# Fitting a helical minibinder to a PaREP1 family protein

How does a binder cover exposed aromatic and aliphatic side chains while accommodating the charged groups beside them? That is the problem posed by this largely helical site on a PaREP1 family protein from Sulfolobaceae. Burying a nonpolar surface is usually favourable, but taking water away from a charge is costly unless a partner replaces it.

Target sequence: METLNESKKEFYTYFISTSKFYYDLSNTVNSPIVVCEMLYEAINAGIKLLSYYFSLQDKPRTEVVKELSSILGDWVEYYWNLGLTLHYDCYLSGNVDEDDIPLYENQVKDFISRVEEVVFG

Starting minibinder, 91 residues: SRSPEMQKKLPIELPKYIGPALKNKKEAKKLAEEANKAGEEGDDKAAREVAEKIKKLGKKIKKQFMKFGKEFKDDAEEMEALRAYIDSLPN

All structures and binding changes described here are computed predictions, and none has been confirmed by measurement. Each candidate is made from the current lead and compared with it. Residues of the target are labelled as such, and all others belong to the binder.

## A21N and R83A

What do A21N and R83A do to complex formation?

Prediction: Complex formation is disfavoured, and the starting design remains the lead. R83, in helix 3, lies near the like-charged target K20. Alanine removes that pairing and offers no lasting contact, while position 21 has none before or after. The binder shifts, bringing I12 against target L25 but separating R48 from target I33 and I54 from target F21. Those losses may outweigh any relief of repulsion.

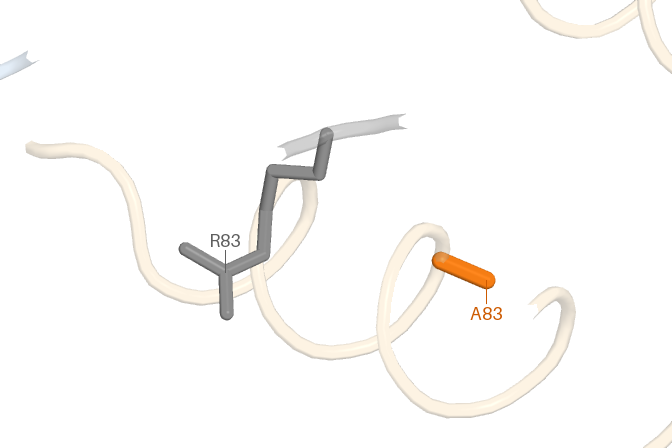
R83A, with the old binder laid onto the new pose, the old side chain gray and the new orange; target residues, blue elsewhere, are too distant to draw. The close-ups each come from a single predicted structure, whose polar contacts are dashed; a bond that most other predictions lack is treated as absent in the text.

## A28I and A32M

Is the A28I/A32M candidate worth pursuing for binding?

Prediction: No, it is expected to bind worse. Both helix 1 alanines only skim the target. I28 now rests against target F21, and M32 against target L25, T28 and V29. However, the pose moves, taking I54 off target F21 and L25 and R48 off target I33. Extra bulk here seems to come at the expense of helix 2.

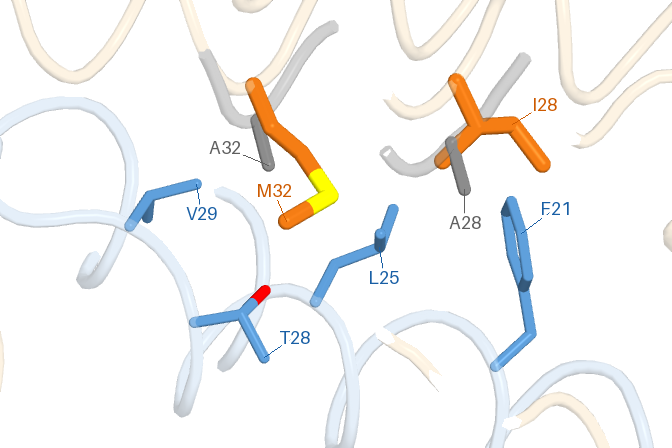
A28I and A32M beside target F21, L25, T28 and V29.

## N36V

What is the binding outcome of N36V?

Prediction: A large reduction. N36, in helix 1, hydrogen-bonds to the backbone of target T28 and N30. Valine still touches target V29, but its side chain cannot make those bonds. The binder repositions, and I54 and L57 leave target F21, although M79 and R83 gain contacts with target E10. The asparagine amide probably helps hold the binder in register.

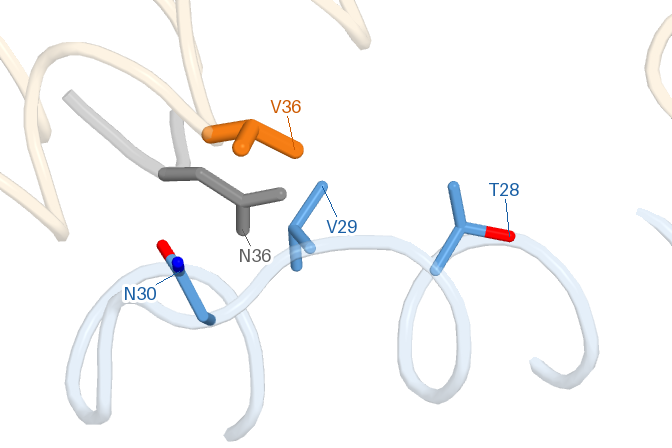
N36V beside target T28, V29 and N30.

## I54M and E80K

If we introduce I54M and E80K, does binding go down?

Prediction: No, it holds about steady, and neither substitution is kept. I54, in helix 2, nestles among target F21, Y22, L25 and M38. In a shifted pose, methionine exchanges the two aromatic partners for target V34, which suggests some latitude in hydrophobic shape. Position 80 makes no lasting contact with either charge.

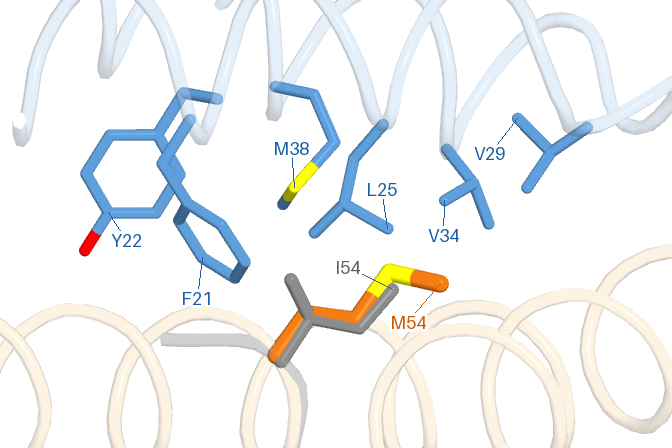
I54M among target F21, Y22, L25, V34 and M38.

## F65Q

How does F65Q alter the way the binder recognises the target?

Prediction: Recognition improves, and this candidate becomes the current lead. F65, in helix 2, lies against target Y14 and S17, whereas glutamine only grazes target T13 and S17. Elsewhere, the K55 backbone gains a hydrogen bond to target Y22, and R83 settles against target K20. Replacing the rigid ring may let the rest of the interface seat better.

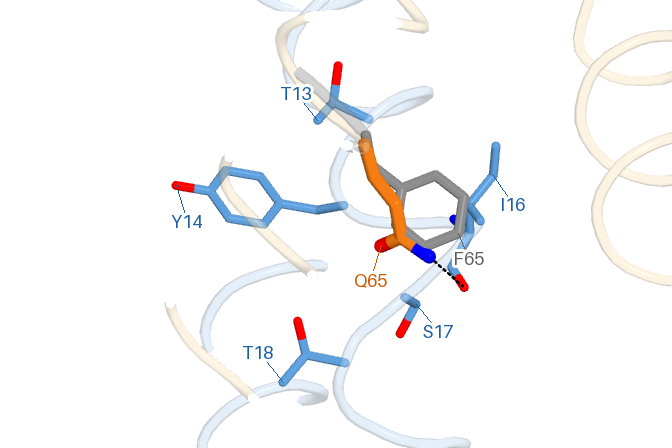
F65Q beside target T13, Y14 and S17.

## D74W and E80F

Predict the effect of D74W and E80F on complex formation.

Prediction: Complex formation is favoured, and both substitutions join the lead. In helix 3, F80 reaches target T13, I16 and F120, where glutamate had no steady partner. Loop residue D74 lies against target K8 and K9, while tryptophan only brushes target E10. K62 and M79 also gain contacts with target F15 and Y14, respectively. Added nonpolar burial is a plausible cause, but the two substitutions are not tested separately.

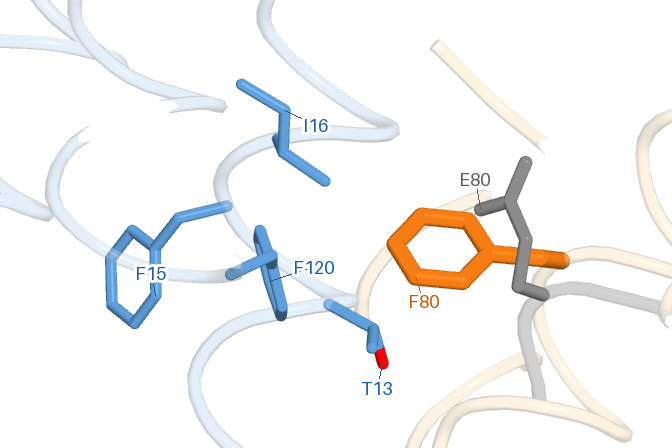
E80F beside target T13, F15, I16 and F120.

## A35Y, N36H and F80Y

Is the A35Y/N36H/F80Y candidate worth pursuing?

Prediction: No, its modelled binding is far worse. It cannot be placed reliably on the target, so its contacts are unknown. In the lead, A35 fits against target V29 and V34, and N36 bonds to the backbone of target N30. Rings at these positions may crowd the target loop, though F80Y could also contribute.

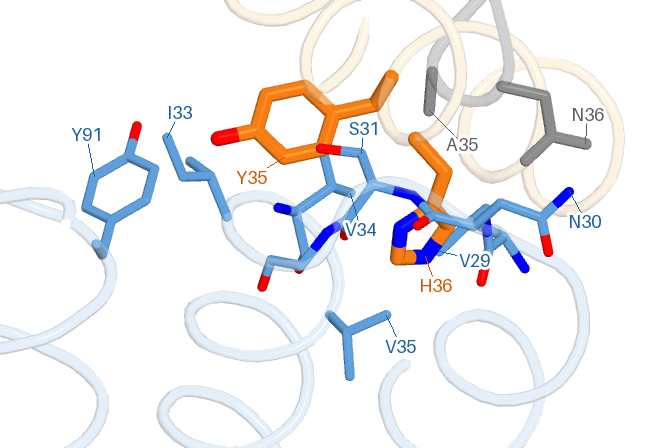
A35Y and N36H laid onto the earlier pose, near target V29, N30 and V34.

## R48K and G69L

What is the binding outcome of R48K with G69L?

Prediction: A large reduction. R48 hydrogen-bonds with target Y91 both through its own backbone and to the target's. Lysine loses the former bond, though it reaches the backbone of target Y91 and L92. Further along helix 2, leucine meets target K9 where glycine hardly touched anything. The pose shifts, separating A51, K62 and Q65 from target E37, F15 and Y14, respectively. Either substitution could be displacing the helix.

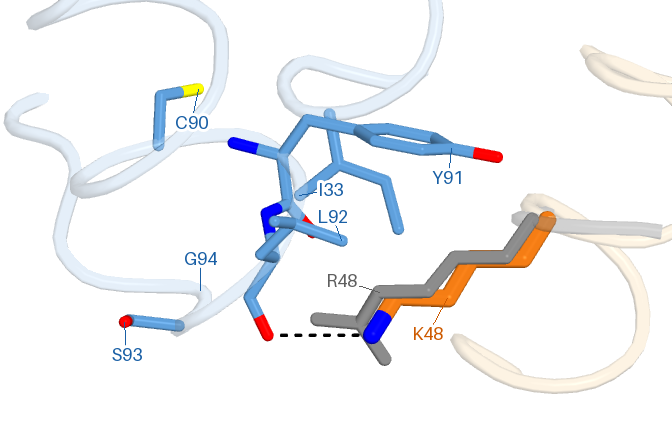
R48K beside target I33, Y91 and L92.

## A51V, K62R and A76I

If we introduce A51V, K62R and A76I, does binding go down?

Prediction: Yes, it drops. At position 51, valine adds target V34 and M38 to alanine's partners, target E37 and Y91. Meanwhile, E52 and the R48 backbone lose their hydrogen bonds to target Y91, perhaps because valine needs more room. Position 62 also loses target Y14 and position 76 loses target K9, so no single cause is established.

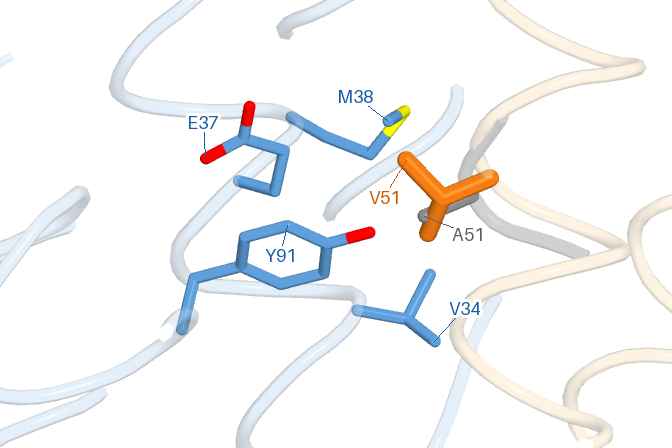
A51V among target V34, E37, M38 and Y91.

## A32W and L57F

How do A32W and L57F alter recognition of the target?

Prediction: Recognition worsens greatly. W32 gains a hydrogen bond to target T28, and F57 touches target F21 as leucine did. Yet I54 loses target F21 and Y22, and I61 also leaves target F21. Both candidates that enlarge A32 disturb I54, which hints at a wedging effect, although each carries a second substitution.

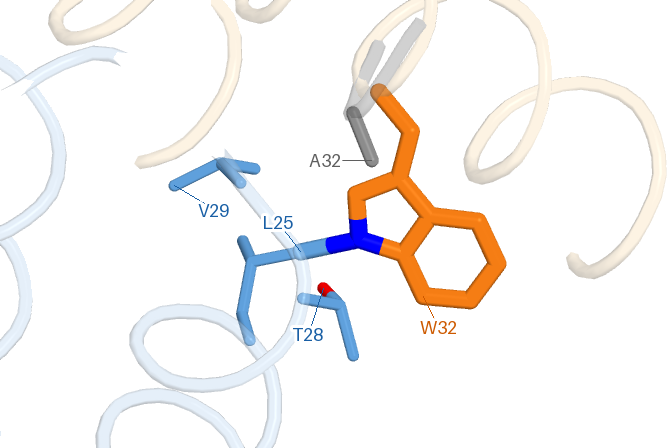
A32W beside target L25, T28 and V29.

## S1H, K55H and L57V

Predict how S1H, K55H and L57V affect complex formation.

Prediction: Complex formation is disfavoured. K55 forms a salt bridge with target E37, for which histidine, usually neutral, substitutes a hydrogen bond. The shorter V57 scarcely reaches target F21, and E52 loses its bond to target Y91. Position 1 has no steady contact either way, so poorer charge pairing and looser packing along helix 2 are the likelier causes.

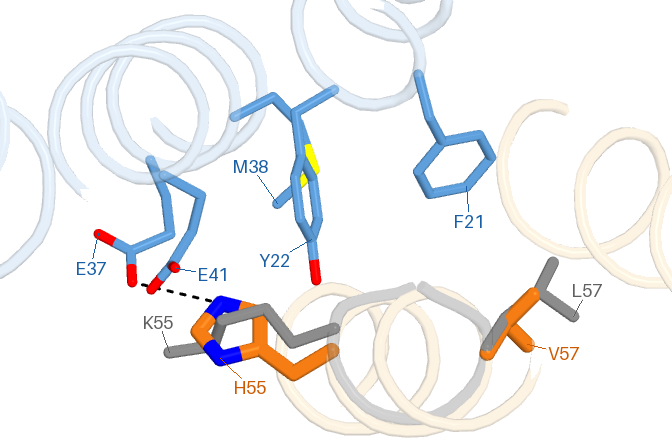
K55H and L57V beside target F21, Y22, E37 and E41.

## A35L and N36L

Is the A35L/N36L candidate worth pursuing for binding?

Prediction: No, it is expected to bind far worse, and no dependable model of the complex emerges. Leucine needs more space than A35 beside target V29 and V34, and it cannot reproduce the N36 hydrogen bond to target N30. Together with N36V, this suggests that the target loop needs a polar partner.

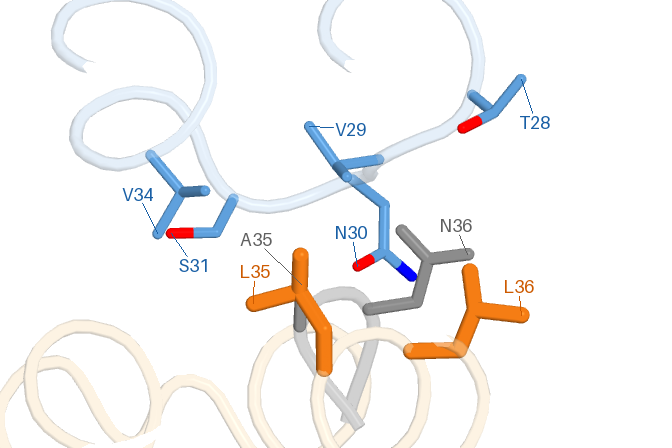
A35L and N36L laid onto the earlier pose, near target V29, N30 and V34.

## K8E, E52K and W74F

What is the binding outcome of K8E, E52K and W74F?

Prediction: No meaningful shift, so the lead stays. E52K removes a like-charge pairing with target E37, but the hydrogen bonds from E52 and the R48 backbone to target Y91 go too. These effects may cancel. Binder position 8 makes no lasting contact, and either ring at 74 only grazes target E10.

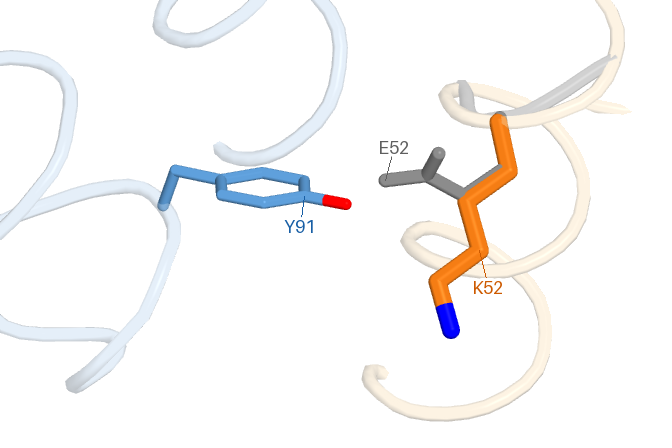
E52K beside target Y91.

## P20K, G58A and W74F

If we introduce P20K, G58A and W74F, does binding go down?

Prediction: No, it goes up, and all three substitutions enter the lead. G58, in helix 2, hardly reaches target F21 and Y22, whereas alanine's methyl group rests against both. A28 gains contact with target F21 as I54 loses it. Binder position 20 has no steady partner, and 74 remains marginal. G58A is the most plausible contributor, since alanine can both fill a gap and stabilise a helix, but it is not tested alone.

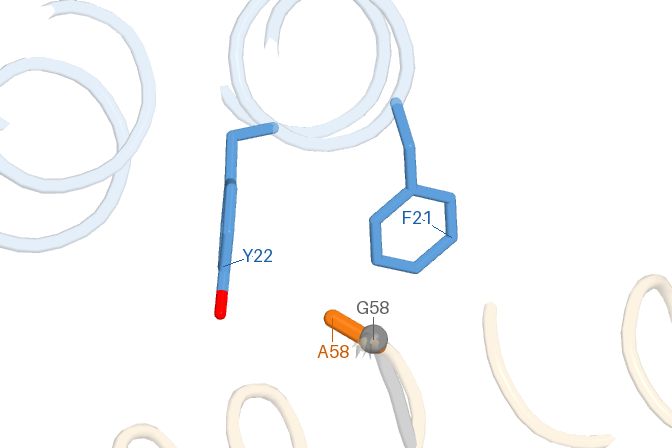
G58A beside target F21 and Y22.

## F80H

How does F80H alter the way the binder recognises the target?

Prediction: Recognition is essentially unchanged, and F80 stays. Histidine retains target T13 but loses target I16 and F120. Elsewhere, Q65 gains a hydrogen bond to target S17, and D87 is no longer near the like-charged target D24. Either these changes compensate, or phenylalanine's wider contact matters less than it appears to.

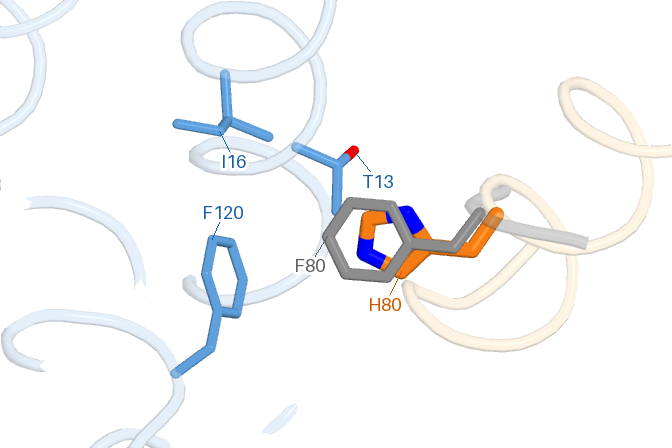
F80H beside target T13, I16 and F120.

## R48L, E52D and I54K

Predict the effect of R48L, E52D and I54K on complex formation.

Prediction: Complex formation is strongly disfavoured, with no trustworthy pose to inspect. Judging from the lead, leucine would forfeit arginine's bonds to the backbone of target Y91 and L92, and aspartate might fall short of target Y91. Lysine would put a charge among target Y22, L25 and M38. Any of these could contribute.

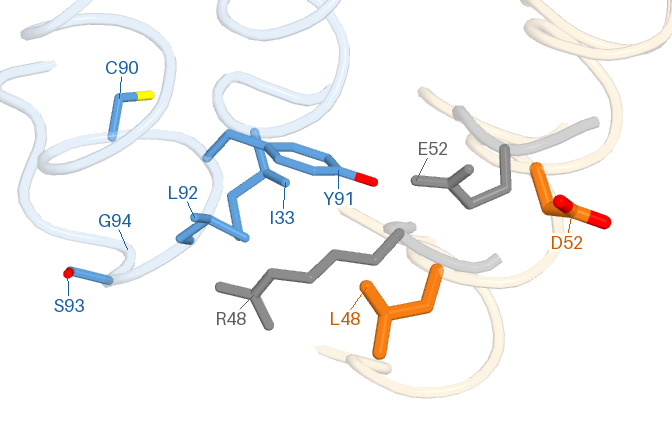
R48L and E52D laid onto the earlier pose, near target I33, Y91 and L92.

## R83L

Is the R83L candidate worth pursuing?

Prediction: Not for binding, which is computed to be about the same, so R83 stays. Arginine forms a salt bridge with target D24 but also lies against the positive target K20. Leucine gives up both and just brushes target S17, while Q65, M66 and M79 gain contacts. Losing an attraction and a repulsion together may leave little net change.

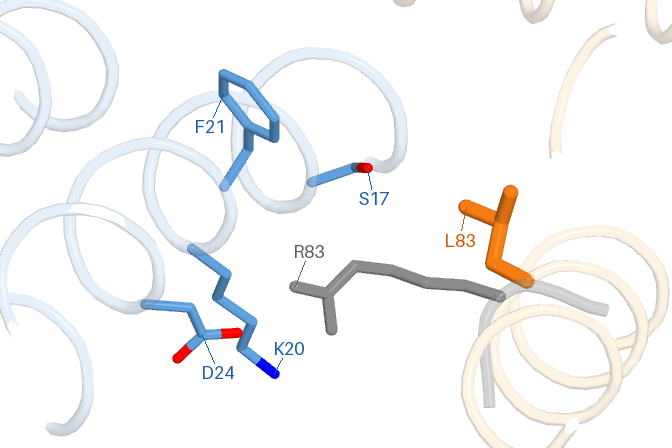
R83L beside target S17, K20, F21 and D24.

## What this target wants from a binder

The best design overall carries P20K, G58A, F65Q, D74F (by way of tryptophan) and E80F. It is predicted to bind far better than the start, with a confidently modelled interface.

Final sequence: SRSPEMQKKLPIELPKYIGKALKNKKEAKKLAEEANKAGEEGDDKAAREVAEKIKKLAKKIKKQQMKFGKEFKFDAEEMFALRAYIDSLPN

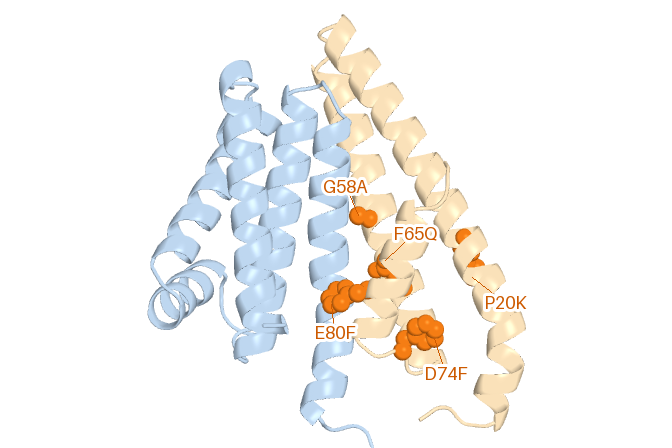
The final complex, with the target pale blue, the binder pale orange and side chains that differ from the start as orange spheres.

The predictions favour an interface carried by helix 2. Nonpolar side chains at 54, 57 and 61, with a small alanine at 58, cover the patch formed by target F21, Y22, L25 and M38. Beside them, lysine at 55 pairs with target E37 and E41, and arginine at 48 hydrogen-bonds to target Y91 and L92. At 65, glutamine is preferred to phenylalanine.

On helix 1, the predictions favour asparagine at 36, where it bonds to the backbone of the target loop. Helix 3 appears more forgiving, accepting phenylalanine or histidine at 80 and arginine or leucine at 83.

The clearest thing to avoid is a nonpolar side chain at 36. Combined substitutions also argue, less directly, against a charge at 54 and extra bulk at 28, 32, 35 or 51. In these models, a larger side chain often gains contacts of its own while its neighbours lose theirs.